# Design review: a nanobody against a Streptomycetaceae STAS domain

The target is a STAS domain-containing protein from Streptomycetaceae.

Target sequence: MTTHQPQPAAPGPLPVIAPHGDFDEDTLPPLEAQVREAVNAHGGLILDAANITFGDSTFLRLIMTTHQEADLRIAAPSPAITRLISIVGADQVLNIHPTVEAARSA

Starting nanobody, numbered sequentially along the chain: QVQLVETGGGLVQPGGSLRLSCTASGFTIGKYKMRWVRQAPGKGLEWLSGIAARTGYTTYADSVKGRFTISRDNAKNTLYLQMNSLQPDDTAVYFCAAFGVIDLPDGSGFEIYLYWGQGTQVTVSS

Modelled complex:
């Protein structure tokens, strides 16, 4: 929970986006649109990654740019996503949580 | 020639306040996610606070909520951390860090940049 809000116009709780399946250049655009909308409306989002079975470099770029520009919290990453994040060293910079509930309270 | 330089550290008594500054050169801080991180003696790195590149949304670790405030001045290319109600366990080296994603010019991919300052010592002691 945020205890102090230096920006009183901060939006309410972060929305949860829980995509399913594989994400690459061909399948990413709907997820990208959801993410962009959440960032514009709420300043961030929780990405529930439990059901993401694959992500390529375009998926990783979306994650990293969203983290750069917003409050991105990644919850429950699947083994595939955990490996992707670890290979590029992004686990040292991303906000990763074991559950959606943990991500909400971060 | 990217550089982040922290200033404003020092010795302060418990209950006191300090304002840290982090001035960037070689890049525009408003385009990067900026963070404050500290390392107490014998401990690992502790994330404290962040401010998002595009939205300016701020976040805080529970350990500093209500006592520390992150802000930035894009015109001066400077990040700040106002620290109030300091206690001995806030003693640490404080670093600012910048995270950015840059597309390759040929469209073949992207690069992740992580820049760190050299740190400034904060000591809280009676």

Every structure and binding effect described here comes from computation, not experiment.

## CDR3 and CDR1 along the target helix

The first design combines the binder swaps T59R, F99L, V101N and F110Q, and comes out far behind the starting nanobody in the prediction. At the start, three of these positions lay hydrophobic CDR3 side chains against the target: F99 on target M64, H67, Q68 and V93, V101 on target M64, T65 and Q68, and F110 on target L60 and R61. T59, in CDR2, only grazes target D71. The variant cannot be placed reliably. Lost hydrophobic contact is a likely cause, though no single swap can be blamed. The starting nanobody remains the template, the best design so far and the base for the next.

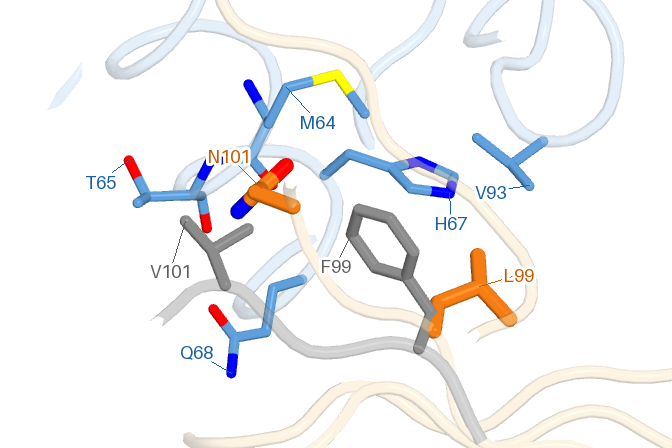
F99L and V101N are overlaid on the earlier pose, with old side chains gray, new ones orange, and target M64, T65, H67, Q68 and V93 blue. Here and below, any dashes link polar atoms that lie close in one sampled model; the description keeps to bonds found in a majority of the models.

V101T alone is expected to be a weaker binder than the template. Besides resting on the helix, the valine makes a backbone hydrogen bond to target Q68, whereas the threonine variant has no dependable pose. Threonine is nearly the same shape but replaces a methyl with a hydroxyl, which suggests that nonpolar character matters here.

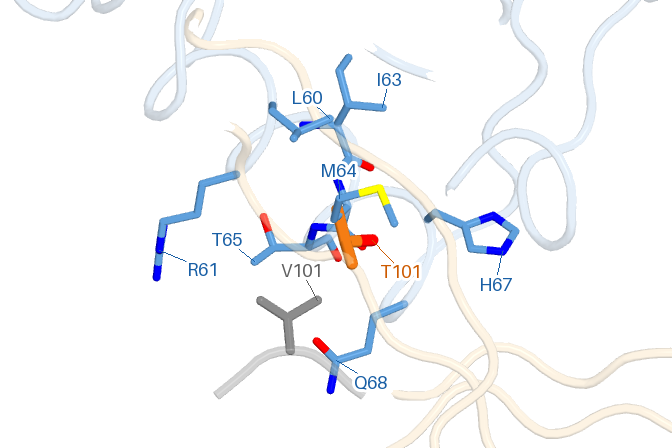
V101T is laid onto the earlier pose among target residues including M64, T65 and Q68.

K31D, in CDR1, comes out ahead in the prediction. Both residues hydrogen-bond to target Q68 through the backbone, an interaction that survives the reversal of side-chain charge. New contacts appear in CDR2, where binder Y57 meets target G43 and binder T59 settles against target D71, so the benefit may be indirect. D31 joins the template.

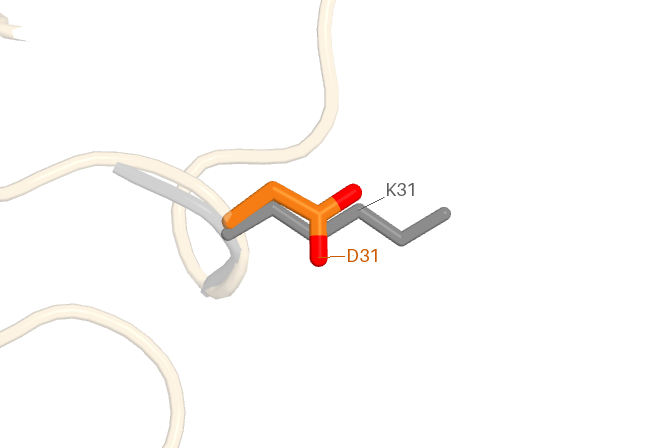
K31D is shown with no target residue near enough to draw.

With V101A, the design is expected to be a much weaker binder. Alanine lacks the branches that valine presents to target M64, T65 and Q68, and the model finds no convincing placement. Taken with the threonine result, this implies that the position needs bulk as well as hydrophobicity. V101 stays.

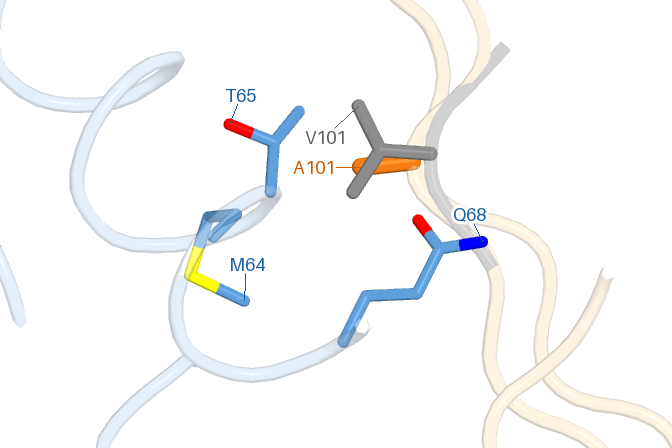
V101A appears beside target M64, T65 and Q68.

## CDR2, the helix end and charged contacts

The CDR2 swap A52V puts the design ahead in the prediction. In the template, the alanine touches target E69 at the end of the helix. Valine reaches both E69 and the adjoining target A70, and the pose shifts. The larger side chain probably fills this spot better, although the repositioning may also contribute. V52 is carried forward.

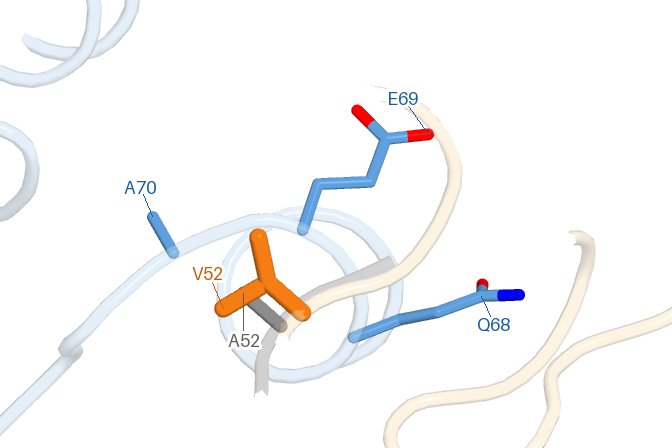
A52V is shown with target Q68, E69 and A70.

Y57M is expected to give a stronger binder. The binder's tyrosine lies against target G43, in a loop, while methionine contacts both G43 and target D71, on a strand. A flexible, unbranched side chain may follow this surface more easily than a rigid ring. M57 enters the template.

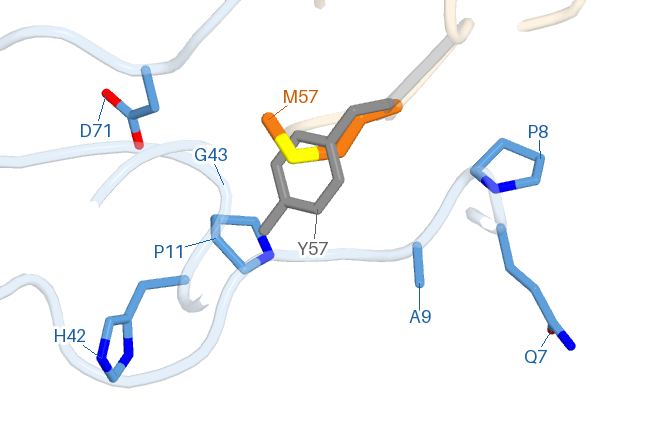
Y57M is drawn among target residues including H42, G43 and D71.

K33Y, in CDR1, falls far behind in the prediction. The lysine lies along target H67 and Q68 and hydrogen-bonds to the backbone of target H67 and A70. With tyrosine, no reliable pose emerges. Backbone carbonyls at the end of a helix are good partners for a lysine's ammonium group, and a stiff aromatic side chain probably cannot reproduce that arrangement. The template keeps K33.

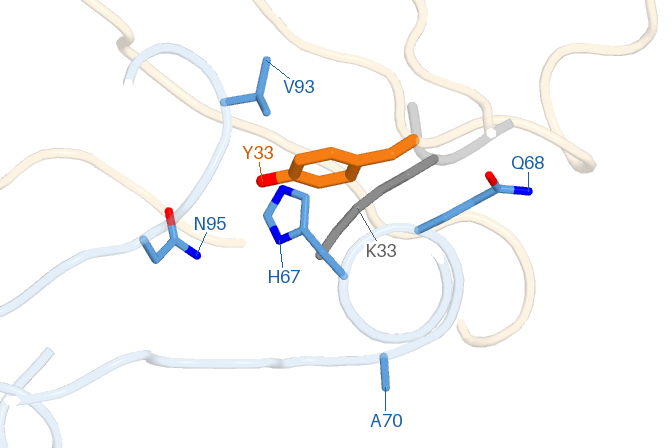
K33Y is shown near target H67, Q68, A70, V93 and N95.

A weaker binder is expected from D103S, in CDR3. The aspartate forms a salt bridge with target R61, which serine only brushes. Loss of the charge pair is the simplest explanation, and D103 is retained.

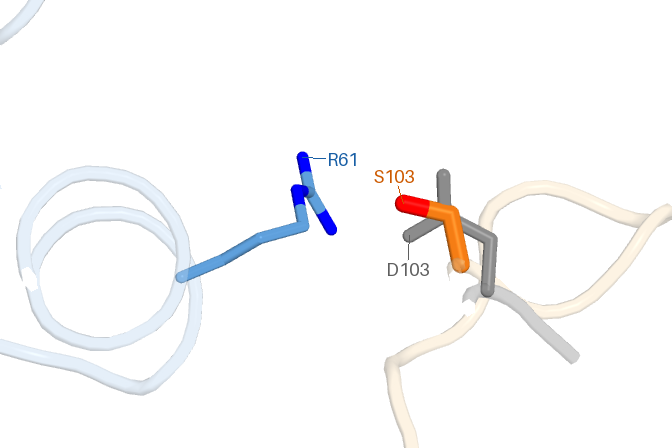
D103S appears with target R61.

G56R comes out behind in the prediction and is dropped. Neither glycine nor arginine at this CDR2 position keeps a consistent contact with the target, so the contacts do not explain the result. Glycine may permit a loop shape that arginine disfavors.

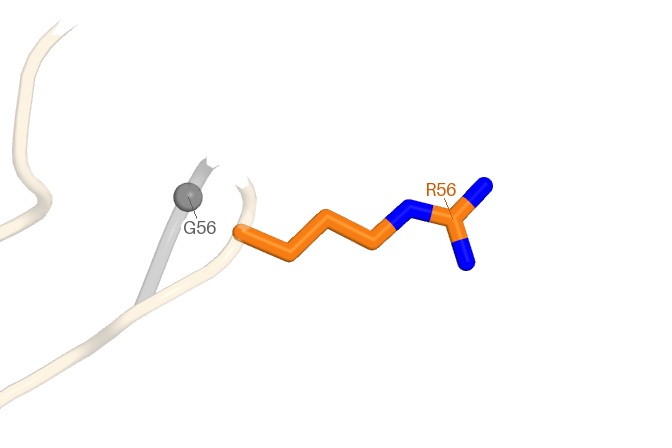
G56R is shown without target residues, as none lies close enough.

The reversion V52A is expected to bind more weakly than the template. Alanine keeps the contact with target E69 but gives up target A70, and binder V101 loses its backbone hydrogen bond to target Q68. This suggests that V52, which stays, also helps seat CDR3 on the helix.

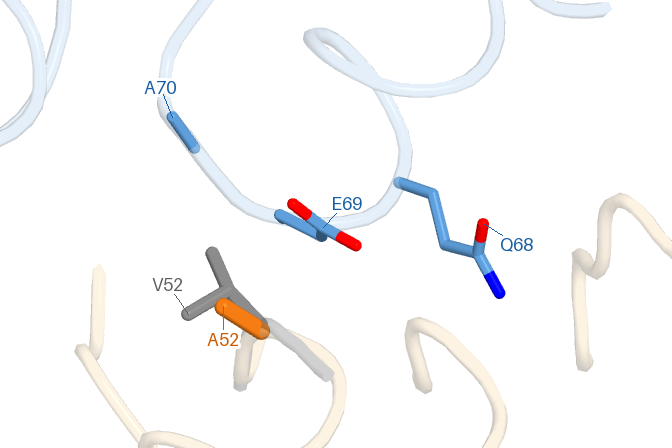
V52A is drawn beside target Q68, E69 and A70.

R54Y, also in CDR2, moves the design ahead in the prediction. Arginine forms a salt bridge with target E69, and tyrosine instead rests against that same residue. An exposed charge pair can be worth little once it competes with water, and a ring may offer a broader, better-ordered contact. Y54 becomes part of the template.

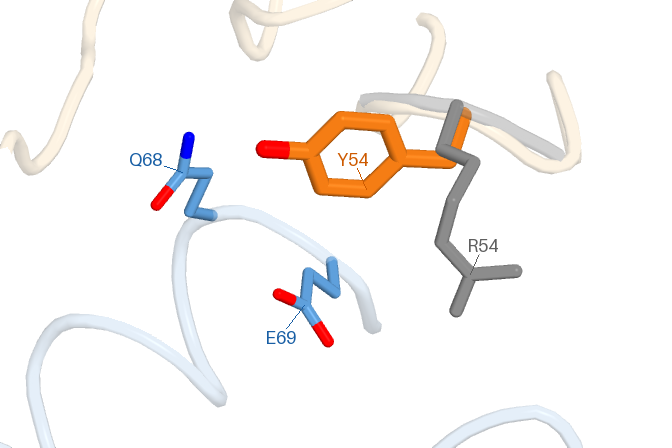
R54Y is shown next to target Q68 and E69.

## The V93 patch and the interface rim

L114D, in CDR3, is expected to be a far weaker binder. Leucine sits against target V93, which aspartate scarcely reaches. Binder I112 picks up target V88, but binder V101 no longer packs against target Q68. In this template, a charge beside the hydrophobic V93 seems to disturb the seating of the loop, and the swap is not adopted.

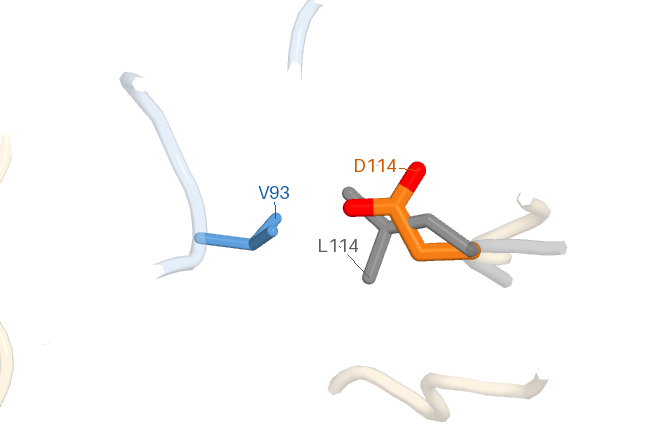
L114D appears beside target V93.

M57R lands behind the template in the prediction. Methionine here contacts target G43, and arginine keeps that contact while adding target A9. The contacts therefore do not account for the setback, though confining a charged group against these small nonpolar residues may be costly. M57 remains.

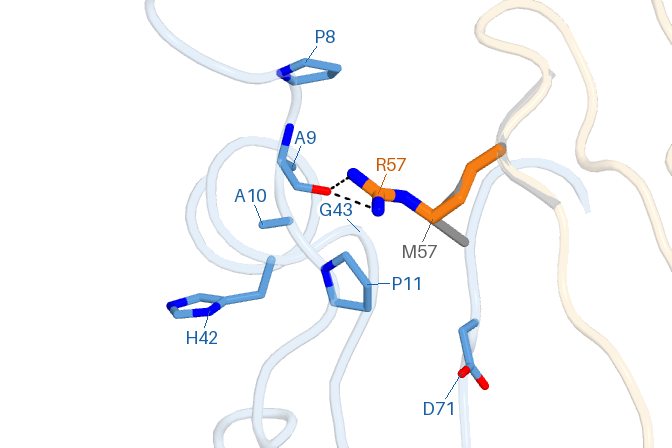
M57R is drawn among target residues including A9, G43 and D71.

A much weaker binder is expected with F99H. The CDR3 phenylalanine spans target M64, H67, Q68 and V93, while the histidine variant has no trustworthy pose. Histidine is aromatic but smaller and more polar, so the site appears to call for a large hydrophobic ring. F99 is kept.

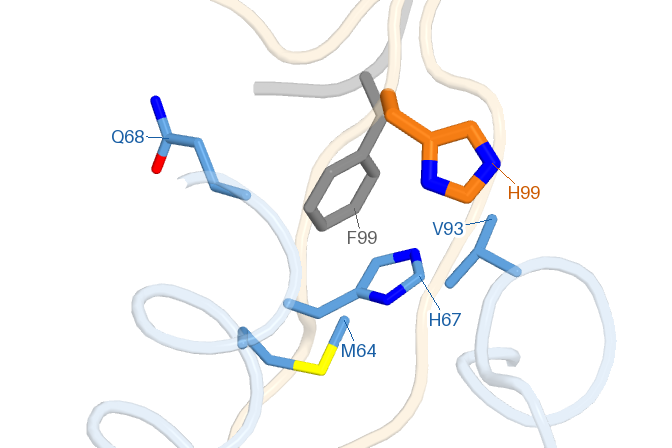
F99H is overlaid on the earlier pose with target M64, H67, Q68 and V93.

T55S comes out about level with the template in the prediction. The CDR2 threonine only skims target E69, and serine makes similarly faint contact with target P6 and E69. The methyl group appears to matter little, and the template is unchanged.

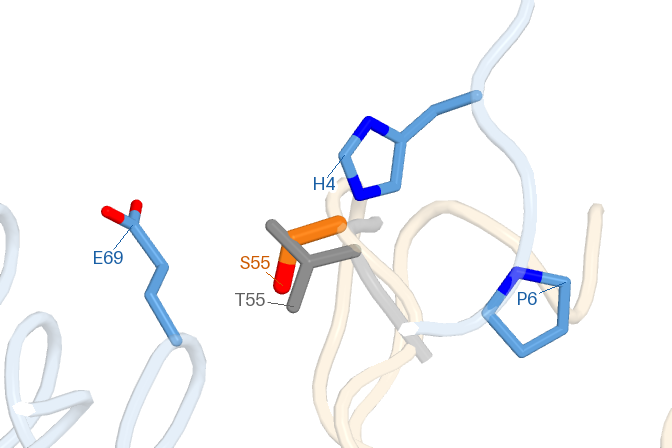
T55S is shown with target H4, P6 and E69.

The next design combines Y32F, T55S, L104D and L114D, and is expected to be a stronger binder. Binder positions 32, in CDR1, and 104, in CDR3, have no persistent target contact before or after. S55 grazes target H4 and E69, and D114 now sits against target V93 as leucine does. The contacts do not explain the gain, and no individual swap can be credited. Since L114D alone falls far behind, its effect seems to depend on the accompanying changes. All four swaps pass into the template.

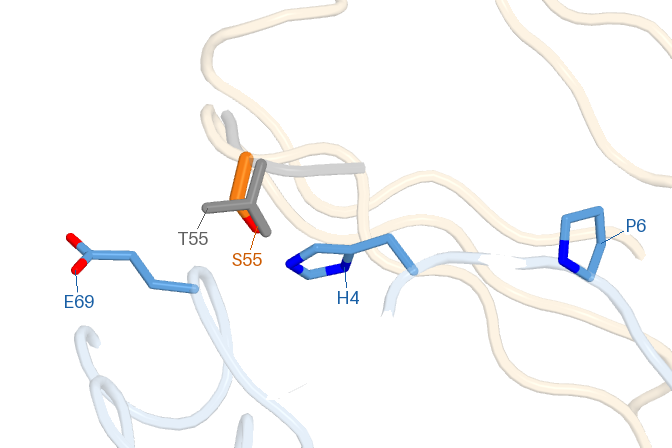
T55S, from the combined design, appears with target H4, P6 and E69.

## The surface around target Q68, E69 and A70

V52N comes out behind in the prediction. Asparagine contacts target E69 and A70 just as valine does, so the difference probably lies in chemistry. An amide must shed water to occupy this spot and may get too little in return. The valine stays.

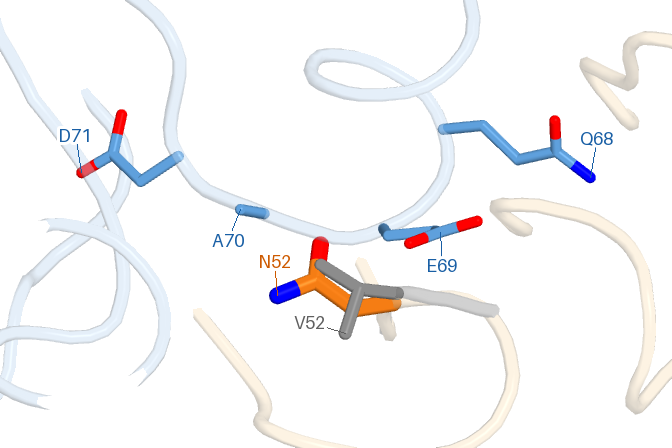
V52N is drawn with target Q68, E69, A70 and D71.

V52A, applied to the current template, is expected to be a far weaker binder and is rejected. Valine's contacts with target E69 and A70 give way to a complex that cannot be modelled with confidence. The penalty is larger than for the same swap earlier, suggesting that this template leans more heavily on V52.

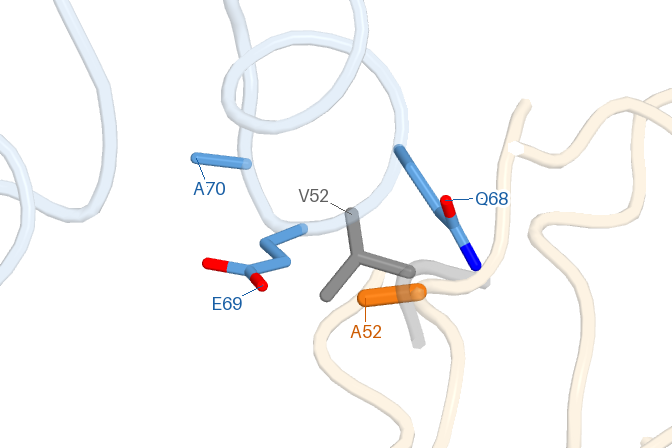
V52A is shown against target Q68, E69 and A70.

Together, K33L, V52M, V101L and F110Q come out far behind in the prediction, leaving the template as it is. K33L removes the group that hydrogen-bonds to the backbone of target H67 and A70, and F110Q removes the ring lying on target L60 and R61. V52M enlarges the side chain beside target E69 and A70, and V101L does so against target M64, T65 and Q68. No reliable pose is found, and the separate effects cannot be untangled.

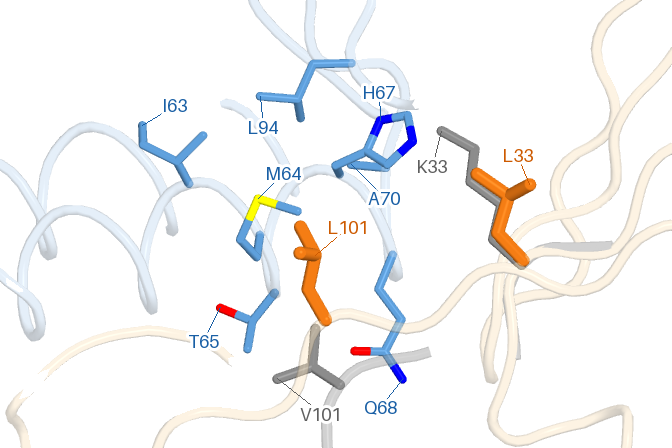
V101L and K33L are laid onto the earlier pose near target residues including M64, T65, H67, Q68 and A70.

## The whole interface

The best design overall carries K31D, Y32F, A52V, R54Y, T55S, Y57M, L104D and L114D. It comes out far ahead of the starting nanobody in the prediction, and its interface is modelled with confidence.

Final sequence: QVQLVETGGGLVQPGGSLRLSCTASGFTIGDFKMRWVRQAPGKGLEWLSGIVAYSGMTTYADSVKGRFTISRDNAKNTLYLQMNSLQPDDTAVYFCAAFGVIDDPDGSGFEIYDYWGQGTQVTVSS

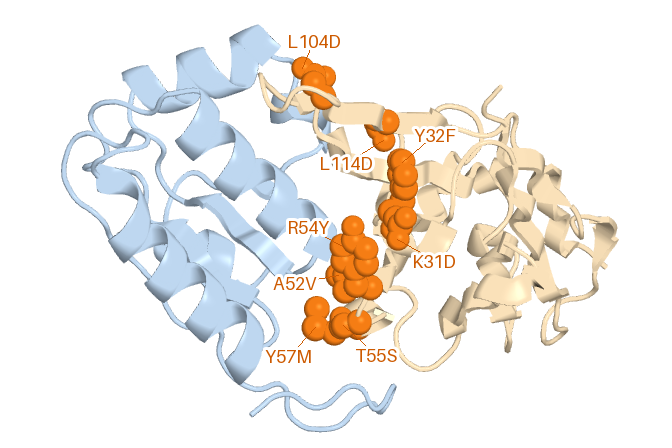
The final complex is shown with the target pale blue, the binder pale orange and the side chains that differ from the start as orange spheres.

The predictions favor a binder that covers the target helix from L60 to E69, together with nearby V93, using hydrophobic CDR3 side chains. Binder position 99 does best with a large nonpolar ring, and position 101 with a compact, branched valine. Binder F110 on target L60 and R61, and I112 on target M64, extend this surface, although neither is tested alone. The favored polar anchors are a lysine at binder position 33, bonding to the backbone of target H67 and A70, and an aspartate at 103, paired with target R61. The backbones of binder residues 31, 53 and 101 all hydrogen-bond to target Q68.

In CDR2, the predictions prefer uncharged packing: valine at 52 against target E69 and A70, tyrosine at 54 against target E69, and methionine at 57 against target H4, G43 and D71. Binder position 55 accepts serine or threonine, and in CDR1 aspartate is preferred to lysine at 31.

The predictions disfavor smaller or more polar residues at binder positions 52, 99 and 101, replacement of K33 or D103, and arginine at 56 or 57. Aspartate at 114 is favored only as part of the combination with Y32F, T55S and L104D; without those swaps, leucine is the better predicted partner for target V93.